# Mutations in a nanobody designed against a bacterial HNH domain-containing protein

Target, a bacterial HNH domain-containing protein: MAWVFLRSDPIDGLDPNEWRRDLCGATIRRSEHGNTESKHGWEIDHVQPVAFGGGDELENLQPLQWENNRAKGNGLLRCAVRS

Starting nanobody (VHH), numbered sequentially along the chain: QVQLQESGGGLVQAGGSLRLSCTASGRLSSNAVLGWFRQAPGKDREFVAAIYWGDGVTDNAGSVKGRFTISRDNAKNTVYLQMNSLKPEDTAVYYCAALNSGSRNYPDVSLYWGQGTQVTVSS

Structure prediction before any mutation:
């Protein structure tokens, strides 16, 4: 879902169509959704995890750099990567 | 506390064009995301297009890429959907949506919907 990528911060000096920052400050690239072989790969994160009643509603979805997403799991956001 | 009002729907022949408008009353933050969804009878509501309020960066669903363009006018608190090369399968109720927040943390984010505007594309 492309809407989710826009829920991120633009980066001064970079093309905001392609490069943004997740909540942790990690640089993510629009074209690398799901790419766990790139430091700029990102995944859709449920801010409130499904295990705790979070759903697929748009306000509960954000882009998260994939290592940051793994570090979070079903717990609190733990930022492994910043840039 | 944000209200959305759509306009510009109607009946149009295949191949034609329409421009939808959505005006927000209330304050939109620079990190708000506004956009359009549509729902055809018997189907789930689907994403059409979105725009980041702060810088105007957009994204479109693959099914409308190249035909629909979302834009904004900050001074009027309005987003537009220009729909070109319309097809009968574009027939749906089009809903404006706004994801507005003082911060990006759930539950501080609020999602608002308009009442919808009907678009009917005849063959």
């Amino acid at each position: 879902m492309a809407w989710v990528f826009l829920r991120s911060d633009p980066i001064d000096g970079l093309d905001p169509n392609e490069w943004r920052r997740d909540l942790c400050g990690a640089t993510i690239r629009r074209s690398e959704h799901g790419n766990t072989e790139s430091k700029h790969g990102w995944e859709i994160d449920h801010v409130q995890p499904v295990a705790f009643g979070g759903g697929d509603e748009l306000e509960n979805l954000q882009p998260l750099q994939w290592e940051n997403n793994r570090a979070k799991g079903n717990g609190l956001l733990r930022c492994a990567v910043r840039s | 506390q944000v209200q959305l009002q759509e306009s510009g729907g109607g009946l149009v022949q295949a191949g034609g064009s329409l421009r939808l408008s959505c005006t927000a009353s209330g304050r939109l933050s620079s990190n708000a995301v506004l956009g359009w969804f549509r729902q055809a009878p018997g189907k789930d509501r689907e994403f059409v297009a979105a725009i980041y309020w702060g810088d105007g960066v957009t994204d479109n669903a693959g099914s409308v890429k190249g035909r629909f363009t979302i834009s904004r006018d900050n001074a009027k608190n309005t987003v537009y959907l220009q729909m070109n090369s319309l097809k009968p399968e574009d027939t749906a109720v089009y809903y404006c949506a706004a994801l507005n927040s003082g911060s990006r943390n759930y539950p501080d984010v609020s999602l608002y919907w308009g009442q919808g505007t009907q678009v009917t594309v005849s063959s």

All structures and outcomes reported here were predicted by a model, and none was measured experimentally.

1. The V33I mutation reduced predicted binding. In the starting design, which served as the baseline, Val33 of CDR1 rested against the target's Trp3 and Leu6. Isoleucine adds only one carbon, yet the mutant could not be placed reliably on the target, suggesting that this hydrophobic contact had little room to spare.

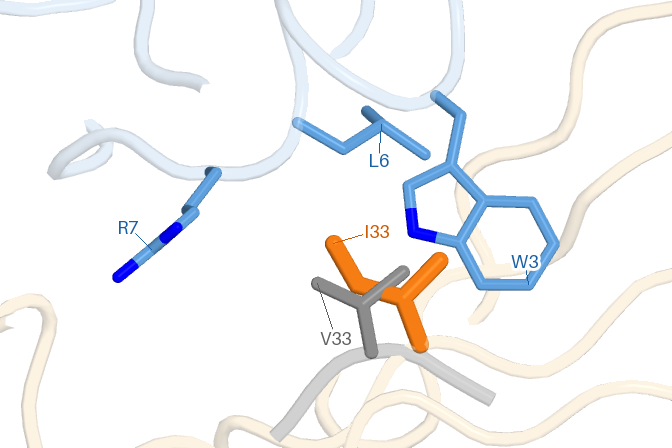
V33I beside target Trp3, Leu6 and Arg7, with the old side chain in gray, the new one in orange and target residues in blue. The close-ups each come from a single predicted structure, whose polar contacts are dashed; the text follows the consensus of the predictions, so the two can differ.

2. The mutant combining A50M and R104Y was inferior by the computed score. Ala50 in CDR2 had touched target Trp3. Arg104 in CDR3 had formed a salt bridge with the target's Asp9, a backbone hydrogen bond to Arg7, and contacts with Ser8 and Leu23. The mutant's binding mode was uncertain, and either crowding by methionine or loss of the positive charge could have been responsible.

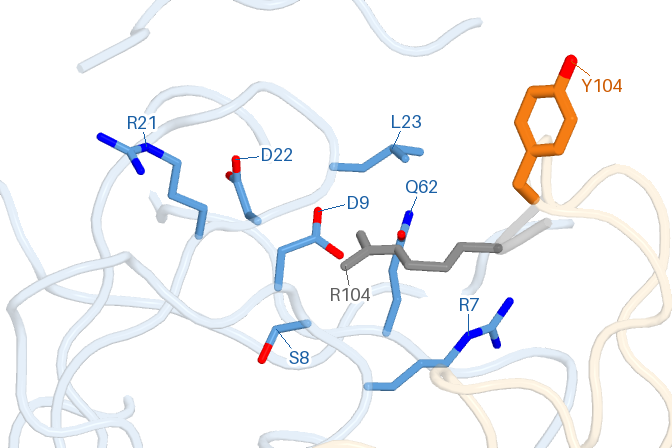
R104Y laid onto the earlier design's pose, near target Arg7, Ser8, Asp9 and Leu23.

3. With S110T, predicted binding was essentially unchanged. Neither serine nor threonine at this CDR3 position made lasting contact with the target, so the extra methyl group presumably had nothing to engage. Ser110 was retained.

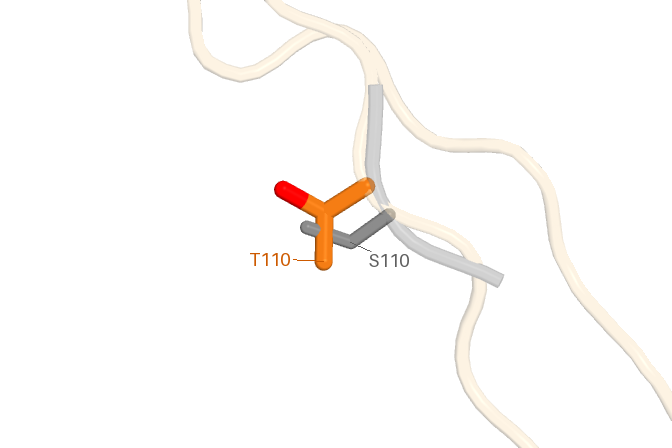
S110T, with no target residue close enough to be drawn.

4. L34M, in CDR1, was expected to hurt binding. Leu34 had only grazed target Trp3, so direct contacts did not explain the result or the mutant's uncertain placement. This position usually faces the nanobody core, where methionine may have altered the support for the loop.

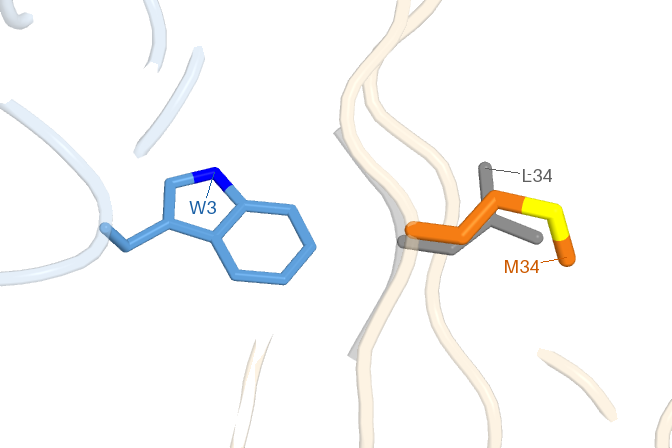
L34M near target Trp3.

5. Introducing V57A into CDR2 reduced predicted binding. Val57 had lain against the target's Pro16 and Asn17, and no dependable complex was obtained with alanine. In this baseline, the two methyl groups that were removed may have helped to seat the loop.

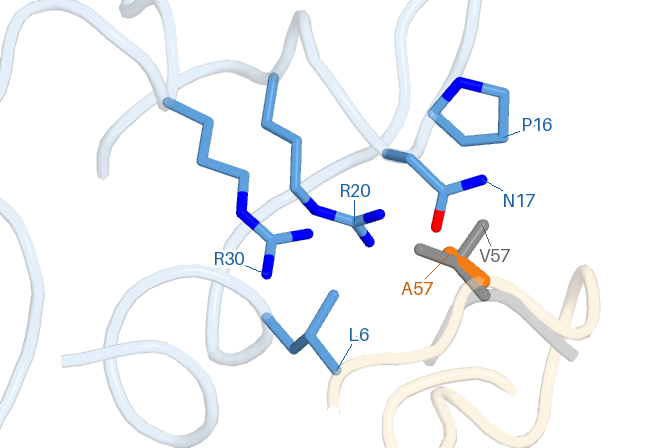
V57A among target Leu6, Pro16, Asn17, Arg20 and Arg30.

6. L111A, in CDR3, improved predicted binding and became the baseline. Leu111 had packed against the target's Leu58 and Glu59, which alanine only brushed. Elsewhere, the nanobody's Leu99 gained contact with target Leu58, while target Trp3 lost contact with Val33 and Ala50 and met the nanobody's Asp59 instead. The smaller side chain seemed to let the two surfaces settle into a better fit.

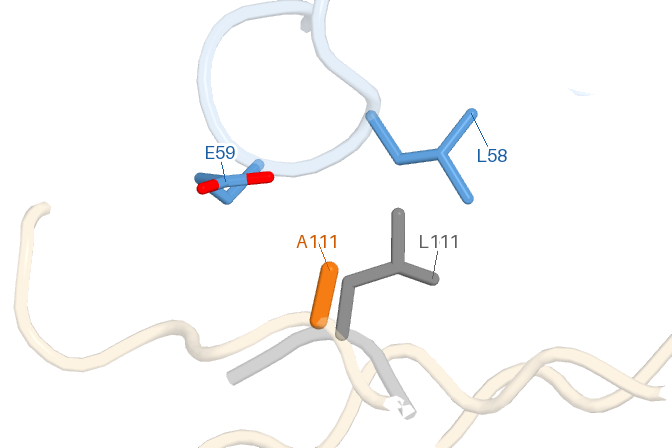
L111A beside target Leu58 and Glu59.

7. Together, the CDR3 mutations N105I and V109A greatly reduced predicted binding and left the position of the nanobody unresolved. Asn105 had made only marginal contact with target Leu23, whereas Val109 had sat against the target's Arg7 and Glu59. Loss of the valine's packing was a plausible cause, although neither mutation was tested alone.

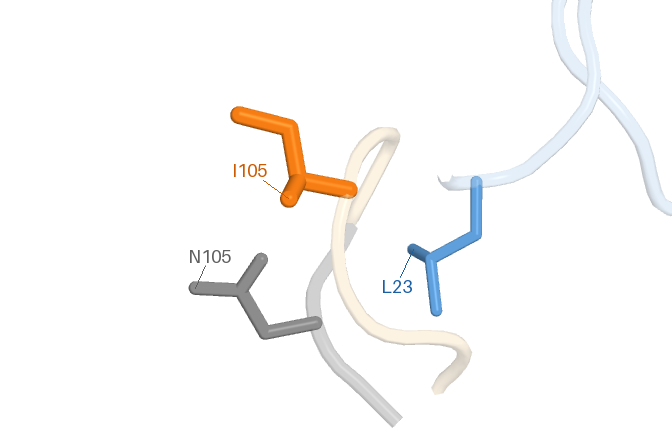
N105I near target Leu23.

8. The pairing of V57W and R104Y was far inferior by the computed score. In the baseline, Val57 contacted the target's Leu6, Pro16 and Asn17, and Arg104 was salt-bridged to target Asp9. The mutant yielded no trustworthy arrangement. Tryptophan may have been too large for its site, and tyrosine could not supply the charge, but the two effects could not be separated.

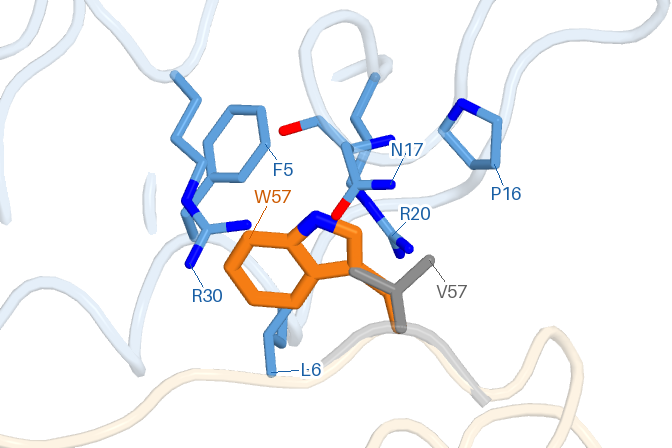
V57W laid onto the earlier design's pose, near target Leu6, Pro16, Asn17 and Arg30.

9. A111Q was expected to hurt binding severely. Ala111 had lain at the edge of contact with the target's Leu58 and Glu59, and with glutamine the complex could no longer be modelled with confidence. Since alanine had outperformed both hydrophobic leucine and polar glutamine, small size appeared to be what this position required.

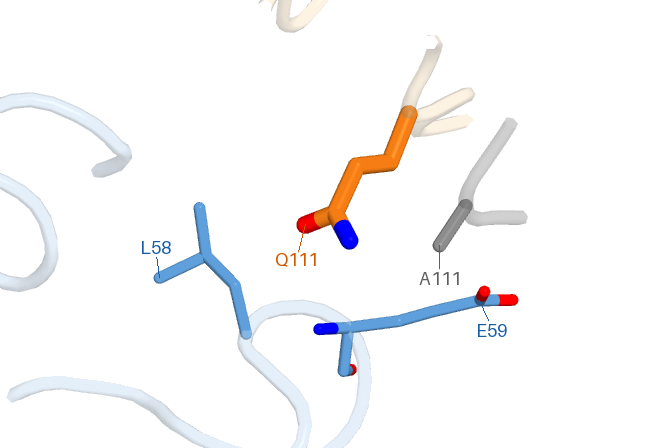
A111Q beside target Leu58 and Glu59.

10. Predicted binding was reduced by D59E, in CDR2. Asp59 had packed against the target's Trp3 and Arg30 and formed a salt bridge with the latter. Glutamate preserved the bridge and the Trp3 contact, but exchanged packing on Arg30 for packing on target Ala2. The longer acidic side chain may have fitted poorly beside this largely nonpolar helix.

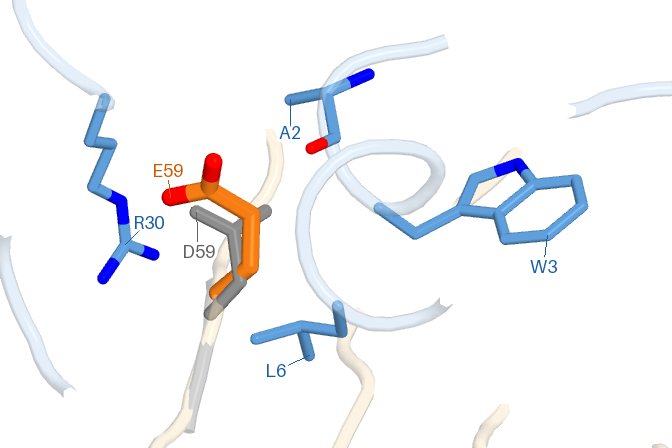
D59E among target Ala2, Trp3, Leu6 and Arg30.

11. The CDR2 mutations Y52V and D59V were jointly expected to help binding, and both entered the baseline. Tyr52 had contacted the target's Pro10 and Arg20, whereas Val52 met Leu6. Val59 gave up the salt bridge to Arg30 and packed on Ala2, Trp3 and Leu6. Two compact hydrophobic side chains against the target's N-terminal helix apparently outweighed the lost ion pair, although their individual contributions were unknown.

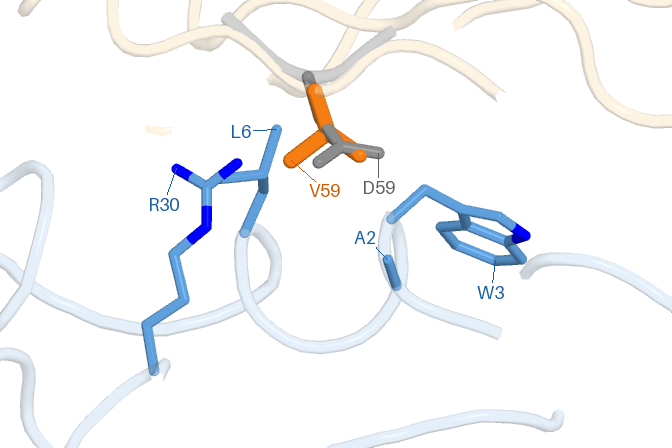
D59V among target Ala2, Trp3, Leu6 and Arg30.

12. When V59F was combined with R104L, predicted binding was sharply reduced. Phe59 kept the valine's contacts with the target's Ala2, Trp3 and Leu6 and also reached Arg30. Leu104, in contrast, lost the arginine's packing and salt bridge with target Asp9 and scarcely reached Leu23. The contacts pointed toward position 104, but strain from the bulky phenylalanine could not be excluded.

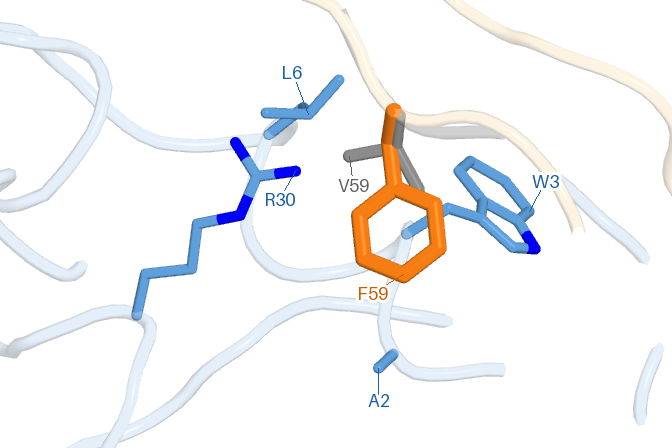
V59F among target Ala2, Trp3, Leu6 and Arg30.

13. The CDR2 mutant D55F was much inferior by the computed score. Asp55 had formed a salt bridge with target Arg20, and without it no reliable binding mode emerged. As this was a single mutation, it suggested that a small acidic group suited the site far better than a large, uncharged ring.

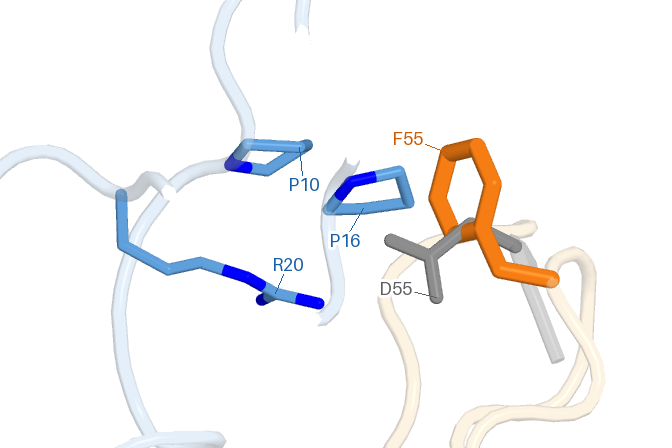
D55F near target Pro10, Pro16 and Arg20.

14. I51F, also in CDR2, was expected to hurt binding. Isoleucine and phenylalanine both made only glancing contact with target Leu6, so the interface offered no explanation. The larger ring may have disturbed packing within the nanobody itself.

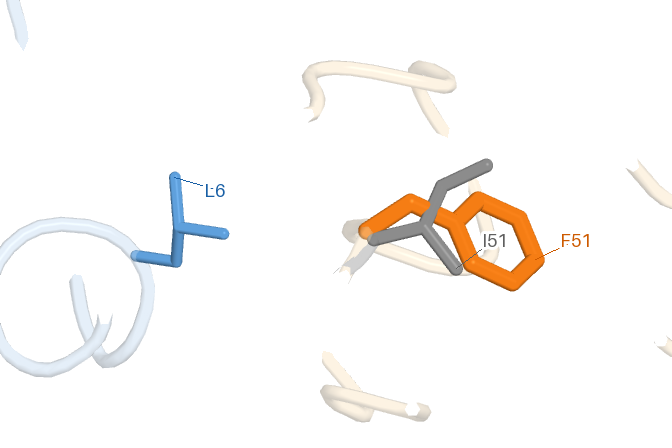
I51F near target Leu6.

15. V57A, tested again on the current baseline, improved predicted binding and was carried forward. Alanine lost the valine's contact with target Leu6 but kept Pro16 and Asn17. The nanobody's Asp55 gained packing on the target's Pro10 and Pro16, and its Thr58 gained a backbone hydrogen bond to Asn17, while Ala111 lost its contact with target Glu59. The reversal from mutant 5 implied a dependence on the intervening L111A, Y52V and D59V. With Val52 and Val59 now covering Leu6, a smaller residue at 57 may have let CDR2 draw closer.

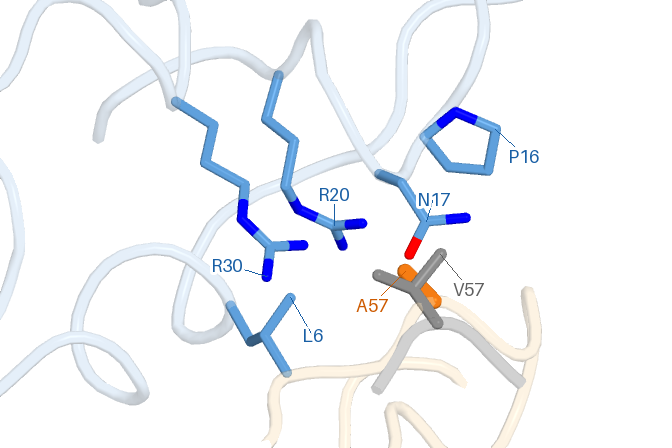
V57A among target Leu6, Pro16, Asn17, Arg20 and Arg30.

16. The CDR3 mutations Y106R and P107L left predicted binding about the same and were not retained. Tyr106 had only skimmed target Val47, and Pro107 had made no persistent contact. Arg106 formed a salt bridge with the target's Asp9 and touched Leu23, while Leu107 packed on Leu23 and Val47. These additions brought no net gain, perhaps because removing the proline made the loop more flexible.

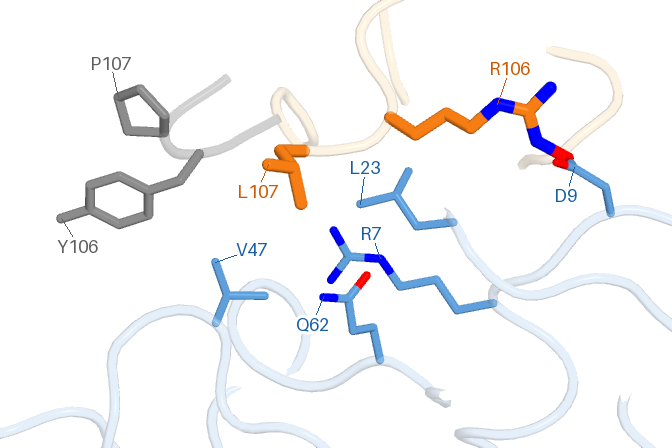
Y106R and P107L near target Arg7, Asp9, Leu23 and Val47, with the old binder laid onto the new pose.

The best design overall was mutant 15, which carried Y52V, V57A, D59V and L111A. Its predicted binding was greatly improved over the starting nanobody, and its interface was modelled with moderate confidence.

Final sequence: QVQLQESGGGLVQAGGSLRLSCTASGRLSSNAVLGWFRQAPGKDREFVAAIVWGDGATVNAGSVKGRFTISRDNAKNTVYLQMNSLKPEDTAVYYCAALNSGSRNYPDVSAYWGQGTQVTVSS

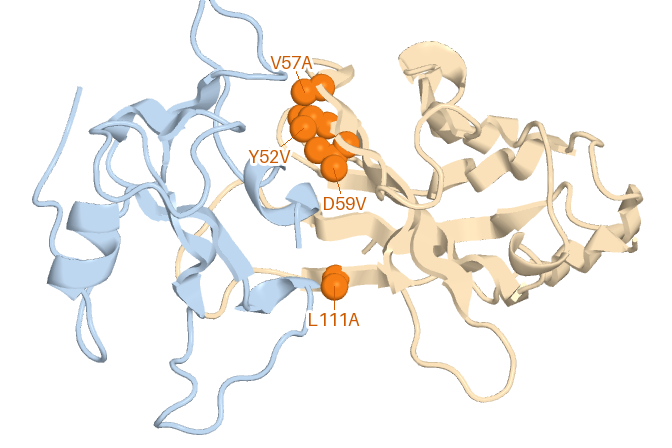
The whole final complex, with the target in pale blue, the nanobody in pale orange and the side chains that differ from the start as orange spheres.

The predictions favored a binder that covered two helical patches of the target with hydrophobic side chains. The target's Ala2, Trp3 and Leu6 were covered by the nanobody's Val33, Val52, Val59 and framework Phe47. The target's Leu58 and Glu59, together with Arg7, were met by Leu99, Val109 and framework Phe37 and Trp113. The framework residues and Leu99 were never varied, so their role rested on modelled contacts alone.

Polar contacts flanked these patches. The predictions favored aspartate at nanobody position 55, opposite target Arg20, and the nanobody's Thr58 formed backbone hydrogen bonds to the target's Asn17 and Arg30. Arginine was the safest choice at 104, since every mutant lacking it fared worse, though each carried a second mutation. In the final model it hydrogen-bonded to the backbone of target Arg7, close to that residue's like charge, and no longer bridged to Asp9.

Alanine was favored at 111, and at 57 only after the other three retained mutations were in place. The main thing to avoid was added bulk: larger residues at 33, 51, 55, 59 and 111 each reduced predicted binding as single mutations. Overall, the predictions favored compact side chains that fitted closely against the target's helices, with the salt bridge to Arg20 preserved.